# Substitutions in a minibinder against the sensor protein FixL

The target is the bacterial sensor protein FixL.

Target sequence: MQANVDFKQLVEGAGDAIMVCNAQGAITLWNRAAERIFGFTEAEALGQSLDMIIPQRQRQRHWDGYQKTMETGITKYGADLLRVPALHKDGHTLSIAFTVSMLFSQSREVTGIVAIVRDETVRFAEERKLRARLQEAEATIKGDS

Starting binder sequence: GFYIYFYYEPDPRAEAAVLETKRRHPGATPDEILDEAARILPNYDFYWDEDDDGDVIVYVNKRRQ

Predicted starting complex, target first:
Amino acid sequence: MQANVDFKQLVEGAGDAIMVCNAQGAITLWNRAAERIFGFTEAEALGQSLDMIIPQRQRQRHWDGYQKTMETGITKYGADLLRVPALHKDGHTLSIAFTVSMLFSQSREVTGIVAIVRDETVRFAEERKLRARLQEAEATIKGDS
Amino acid sequence: GFYIYFYYEPDPRAEAAVLETKRRHPGATPDEILDEAARILPNYDFYWDEDDDGDVIVYVNKRRQ
């Protein structure tokens, strides 16, 4: 039973990015968090390919997986959290974590892929600095001679 | 040369496969290193990108099957 929730407001107010691509790979939904995280406005994103946020070296693998999902109705990761690099509109790298789900027609054909995306760029940068310091300290303690 | 950092704390086997491959093949590119790691661990997908300092950030995702 649905509790009188305005789904448009829910999607627009989410703190994580929410985006949908149709069967052709074109963006059909791009919420306010997606605008903040990736830098593209809704007007810039709608109708465009996800290539605009996918680093070039990842594009072929992304679209191969997309095609398989469209053909089979399943992902090789299920509902697990995925972690990949992404691009901001100004070209700098983001580190993101996301899940995917699918939208289906009444005939059970995949009509779209939904991604819910958290930007972890700042958190990861801090973790990376801490890890590097630990590795340097560990090497110093071992004291090669 | 380049340094390798991992995005999320990966399964130790995935981390070891990547780092050991780099040590054994010091002239290998990130693609070559990650292709070899994927051969060692076939249920894992590896992605990489370069940070602002030219270091390599590796992302590890484990497939369900």

All structures and outcomes here come from computational prediction, not from laboratory measurement.

## Trial 1: K62M

The starting design is the first baseline. Binder K62, on strand 3, makes only glancing contact with target Y77. Following K62M, the binder is predicted to bind about as tightly as the baseline, and the substitution is not kept. Methionine just grazes target Y77 and D80, and binder R64 loses its hydrogen bond to the Y77 backbone. The position appears too peripheral for this change to matter.

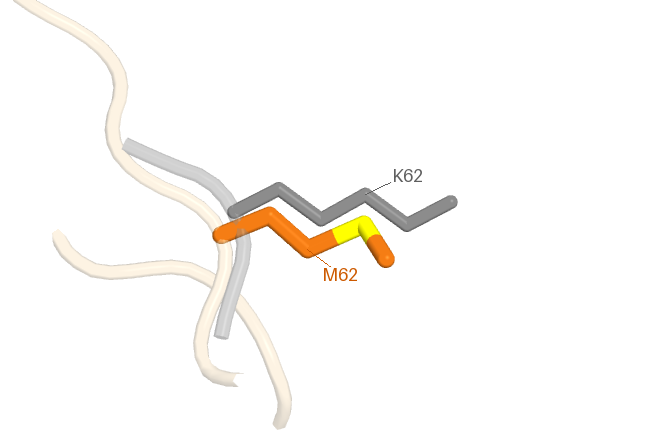
Close-up of K62M, with the old side chain gray and the new one orange; target residues, blue in other close-ups, are too distant to appear. Here and below, any dashes link polar atoms that lie close in one sampled model; the text follows the consensus of the predictions, so the two can differ.

## Trial 2: Y59K

Binder Y59, on strand 3, lies against target R83, V84, P85 and S95 and hydrogen-bonds to S95. In the computational screen, Y59K is predicted to weaken binding greatly, so Y59 stays. The variant cannot be placed reliably on the target, leaving its contacts unknown. A flexible lysine probably replaces the ring poorly, and it would bring positive charge near target R83.

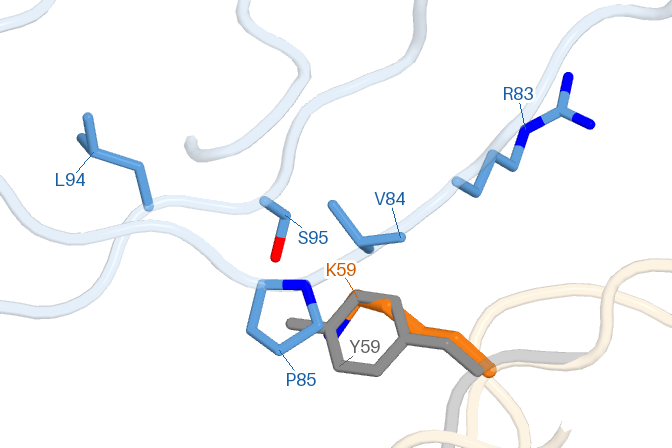
Y59K with target R83, V84, P85, L94 and S95.

## Trial 3: R63I

Binder R63, in the loop after strand 3, rests against target K76, although both are positively charged. After R63I, the binder likely binds as before, and the baseline stands. Isoleucine still touches K76, while binder R64 loses its hydrogen bond to the backbone of target Y77. The like charges may cost little, or their removal may be offset by the lost bond.

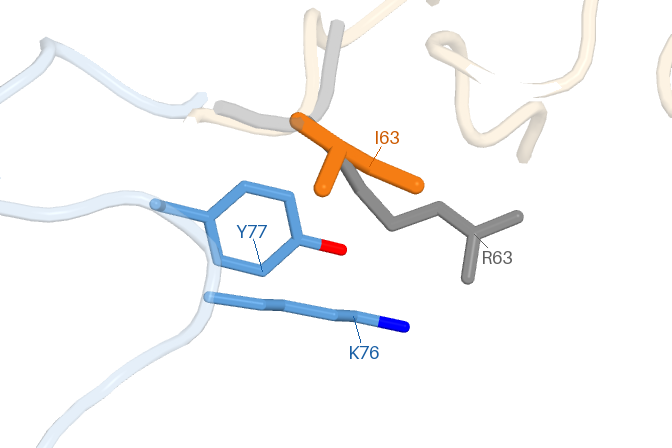
R63I with target K76 and Y77.

## Trial 4: D45S

Binder D45, on strand 2, forms a salt bridge with target K76 and a hydrogen bond with target Y77. Following D45S, the binder is expected to bind less tightly, so D45 is retained. Serine preserves the hydrogen bond but not the salt bridge. Binder R64 also loses its hold on Y77, while binder Y8 gains contact with target R123. The missing negative charge is the simplest explanation, though the change at R64 may contribute.

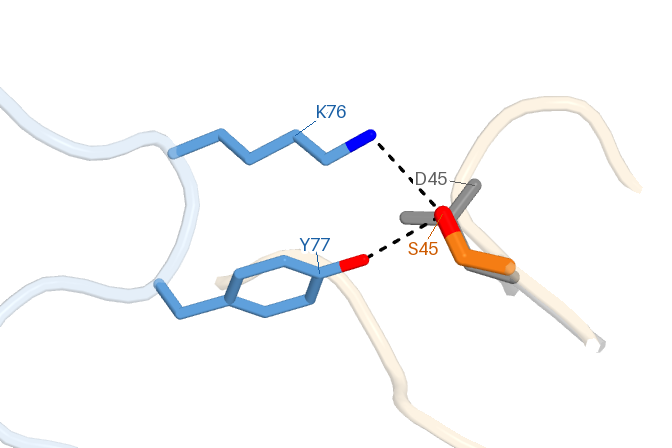
D45S with target K76 and Y77.

## Trial 5: Y7V

Binder Y7, on strand 1, sits among target R83, S95, E120 and F124 and hydrogen-bonds to E120. In the screen, Y7V is predicted to leave binding about unchanged, and it is not adopted. The smaller valine reaches only F124. Giving up so much contact at no clear cost suggests that tyrosine brings little net benefit here.

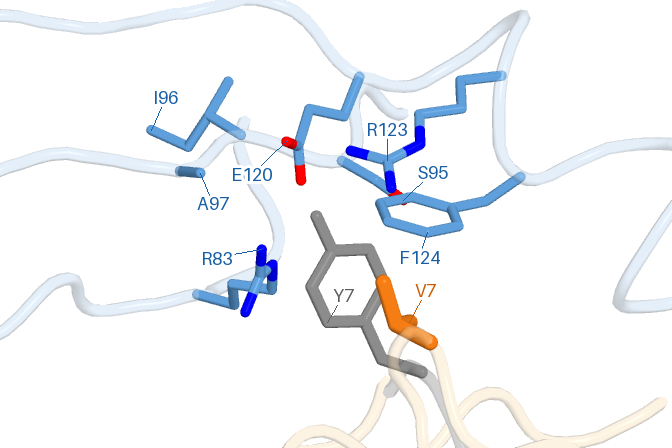
Y7V with target residues including R83, S95, E120 and F124.

## Trial 6: Y59W

This substitution enlarges binder Y59, which covers target R83, V84 and P85 and hydrogen-bonds to S95. After Y59W, the binder likely binds much as before, so tyrosine remains. Tryptophan keeps the packing from R83 to P85 but loses S95. Binder Y8 gains contact with target R123, and binder D49 loses contact with P85. The bond to S95 seems dispensable when a large aromatic ring covers this target strand.

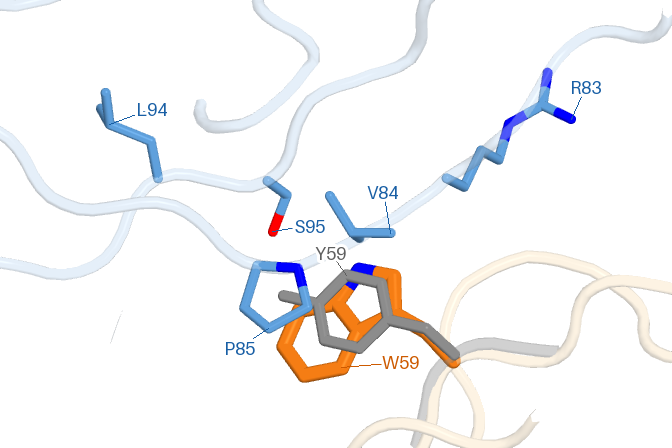
Y59W with target R83, V84, P85, L94 and S95.

## Trial 7: Y8G

Binder Y8, in the loop after strand 1, leans on target R83. Following Y8G, the binder is predicted to bind more tightly, and this variant becomes the baseline. Glycine only brushes R83, and no new contact explains the gain. Removing a bulky side chain or freeing the backbone may let the neighboring strand settle more easily against the target.

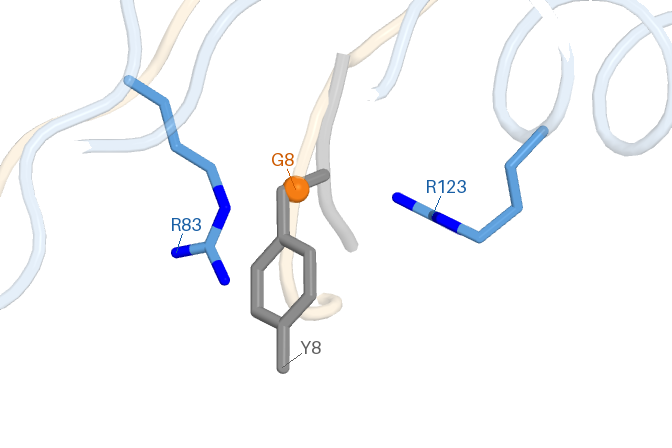
Y8G with target R83 and R123.

## Trial 8: Y7F

Y7F removes the hydroxyl from binder Y7, which still contacts target R83, S95, E120 and F124 and hydrogen-bonds to E120. In the screen, the substitution is predicted to strengthen binding greatly, and it joins Y8G in the baseline. Phenylalanine loses the hydrogen bond, keeps the packing and also reaches target I96.

The site seems to favor a nonpolar ring, with the hydroxyl costing more in fit or burial than its bond returns. This would also account for valine, which sheds the unfavorable hydroxyl and the useful ring together.

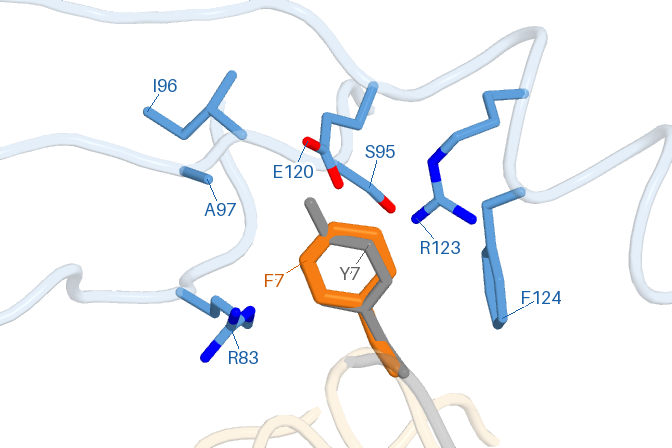
Y7F with target residues including R83, S95, I96, E120 and F124.

## Trial 9: Y59H

In the updated baseline, binder Y59 still spans target R83, V84 and P85 and bonds to S95. After Y59H, the binder likely binds far more loosely, and the substitution is rejected. Histidine touches R83 through P85 but not S95.

Elsewhere, binder D45 loses a salt bridge to target R61, and binder D49 a hydrogen bond to target T93. Target Y77 gains contacts with binder Y47 and R64 but loses binder R63. Since tryptophan tolerates the loss of S95, histidine's smaller, more polar ring is the likelier cause.

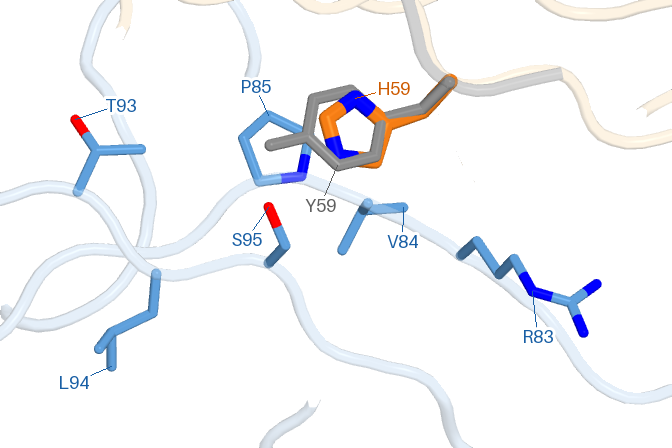
Y59H with target residues including R83, V84, P85, T93 and S95.

## Trial 10: D45E

Binder D45 now forms salt bridges with target R61 and K76, and both touches and hydrogen-bonds to target Y77. Following D45E, the binder is expected to bind about as tightly as the baseline, which keeps D45. Glutamate retains the salt bridges and the hydrogen bond, and packs against R61 rather than Y77. Together with the serine result, this suggests that negative charge matters more than side-chain length.

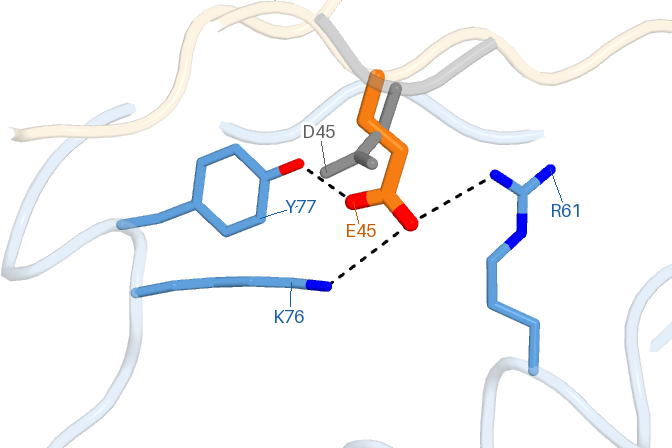
D45E with target R61, K76 and Y77.

## Trial 11: I57E

Binder I57, on strand 3, sits against F124 in a target helix. In the screen, I57E is predicted to weaken binding, so isoleucine stays. Glutamate still meets F124, and binder F6 gains a backbone hydrogen bond with target R131, but binder F7 loses contact with target I96. A carboxylate probably suits the nonpolar F124 ring poorly and may disturb the packing around F7.

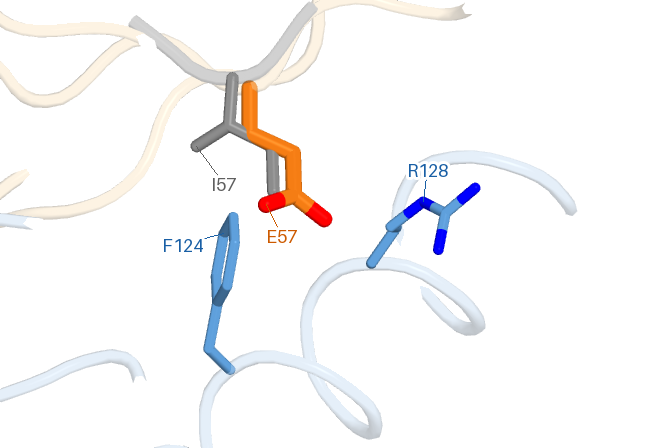
I57E with target F124 and R128.

## Trial 12: W48Y

Binder W48, on strand 2, lies against target R57 and makes a backbone hydrogen bond with target Q58. After W48Y, the binder likely binds as before, and the baseline is unchanged. Tyrosine keeps these contacts and adds a backbone hydrogen bond with R57. Either ring appears adequate beside the arginine, and backbone bonding need not depend on a particular side chain.

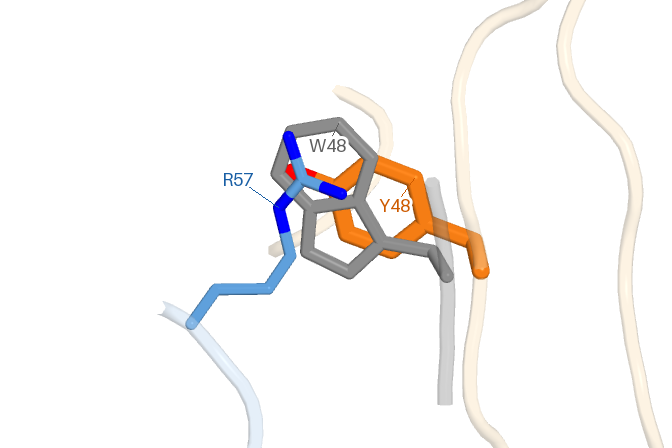
W48Y with target R57.

## Trial 13: D49S

Binder D49, on strand 2, forms a salt bridge with target R57, touches target P85 and T93, and hydrogen-bonds to T93. Following D49S, the binder is predicted to bind more tightly, and the substitution is carried forward with Y7F and Y8G.

Serine retains only the P85 contact. Binder R64 gains packing with target Y77, while binder D45 loses its salt bridge to target R61 and binder W48 its backbone bond to target Q58. These changes, mostly losses, do not explain the gain. A small neutral residue may be less costly than a carboxylate to shield from water beside P85.

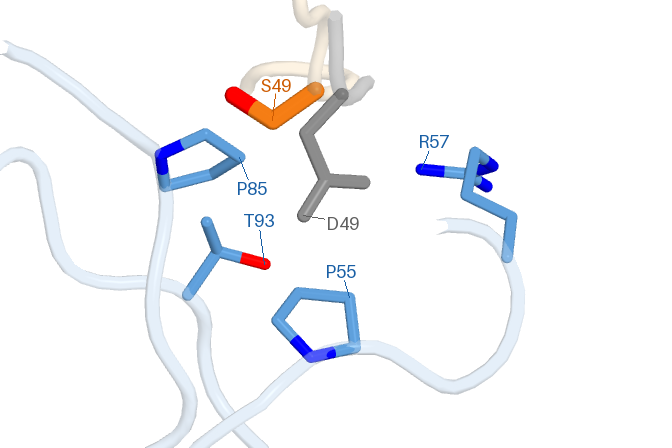
D49S with target P55, R57, P85 and T93.

## Trial 14: Y59I

Y59I puts a branched aliphatic side chain in place of the binder ring that contacts target R83, V84, P85 and S95. In the screen, it is predicted to weaken binding greatly and is not kept. Isoleucine touches R83 through P85 but loses S95, while binder W48 regains its backbone bond with target Q58. Hydrophobicity alone appears insufficient without the broad, flat surface of tyrosine or tryptophan.

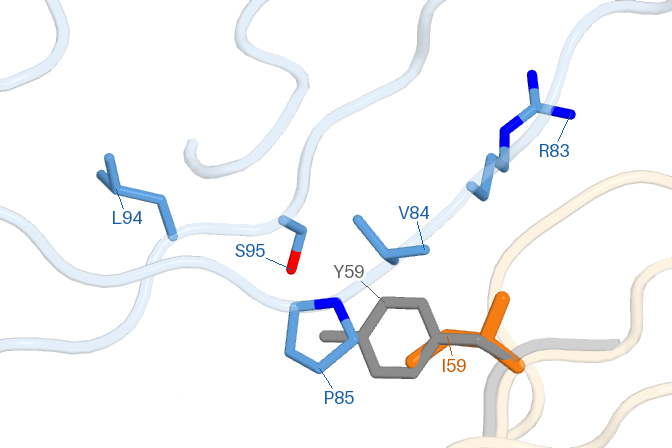
Y59I with target R83, V84, P85, L94 and S95.

## Trial 15: Y59E

Here an acid replaces binder Y59, which packs along target R83 to P85 and bonds to S95. After Y59E, the binder likely binds much more loosely, so tyrosine is retained. Glutamate contacts R83 through P85 but loses S95 and forms no salt bridge with R83. Binder W48 recovers its backbone bond with target Q58, and binder R63 loses contact with target Y77. The missing large ring is again the probable cause.

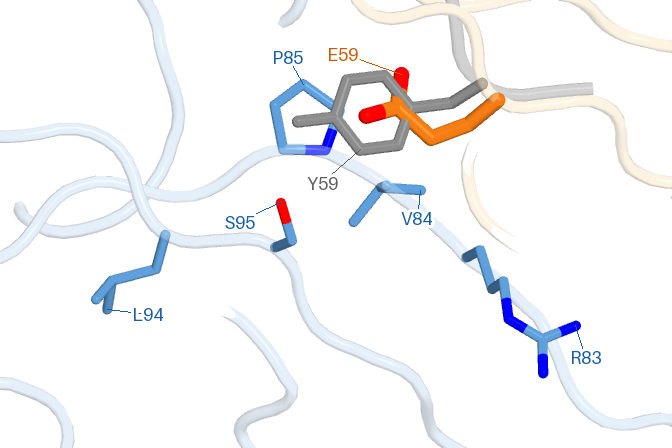
Y59E with target R83, V84, P85, L94 and S95.

## Trial 16: R63L

Binder R63 now touches target Y77 as well as the like-charged K76. Following R63L, the binder is expected to bind about as tightly as the baseline, and arginine remains. Leucine preserves both contacts, and binder N61 gains packing with target R83. As with isoleucine, removing the charge brings no clear benefit, which suggests that any repulsion is weak.

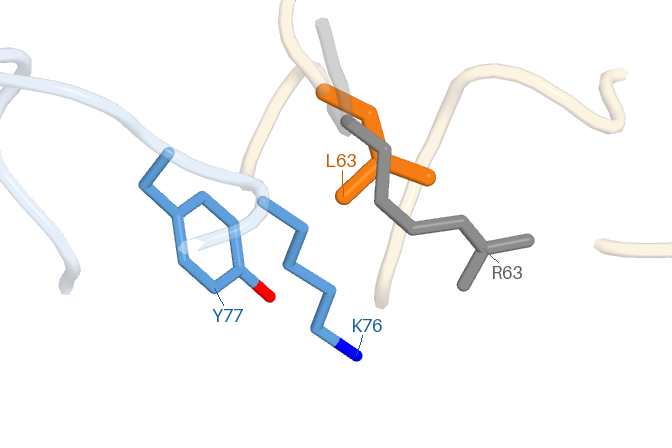
R63L with target K76 and Y77.

## Trial 17: R64E

Binder R64, in the terminal loop, shares a backbone hydrogen bond with target K76, rests on target Y77 and forms a salt bridge with target D80. In the screen, R64E is predicted to leave binding about unchanged, and it is not adopted. Glutamate keeps only the Y77 contact. The lost polar interactions seem to contribute little, perhaps because the chain end is mobile and exposed to water.

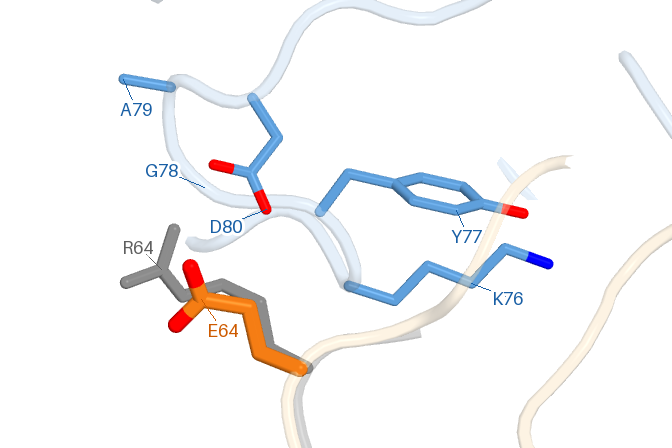
R64E with target K76, Y77, G78, A79 and D80.

## Final design: Y7F+Y8G+D49S

The best design in the series carries Y7F+Y8G+D49S. It is predicted to bind far more tightly than the starting design, and its interface is modelled with confidence.

Final binder sequence: GFYIYFFGEPDPRAEAAVLETKRRHPGATPDEILDEAARILPNYDFYWSEDDDGDVIVYVNKRRQ

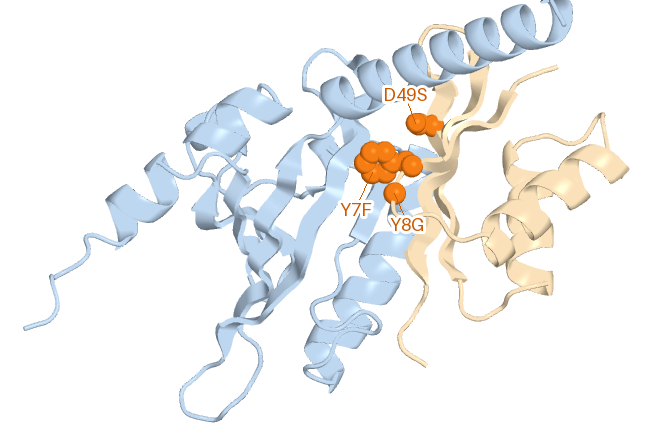
The whole final complex, with the target pale blue, the binder pale orange and the side chains changed by Y7F+Y8G+D49S as orange spheres.

## What the predictions favor against FixL

The predictions favor an interface built around aromatic residues at binder positions 7 and 59. Position 59 needs a large ring over target R83, V84 and P85: tyrosine and tryptophan both serve, whereas lysine, histidine, isoleucine and glutamate all sharply reduce predicted binding. At position 7, beside target I96 and F124, phenylalanine is preferred to tyrosine. Binder position 57 also meets F124 and favors nonpolar isoleucine over glutamate.

The value of charge depends on its location. Binder position 45 favors an acid of either length near target K76, but position 49 does better with serine than with aspartate, despite giving up a salt bridge. Binder position 8 favors glycine over tyrosine, while positions 48, 62, 63 and 64 tolerate the substitutions tried. Binder Y5, F46, Y47, D51 and N61 also contact the target in the final model, but their importance is untested.

The changes to avoid, according to the predictions, are losing the large ring at binder position 59, adding a hydroxyl to the ring at 7, placing an acid at 57 and removing the acid at 45.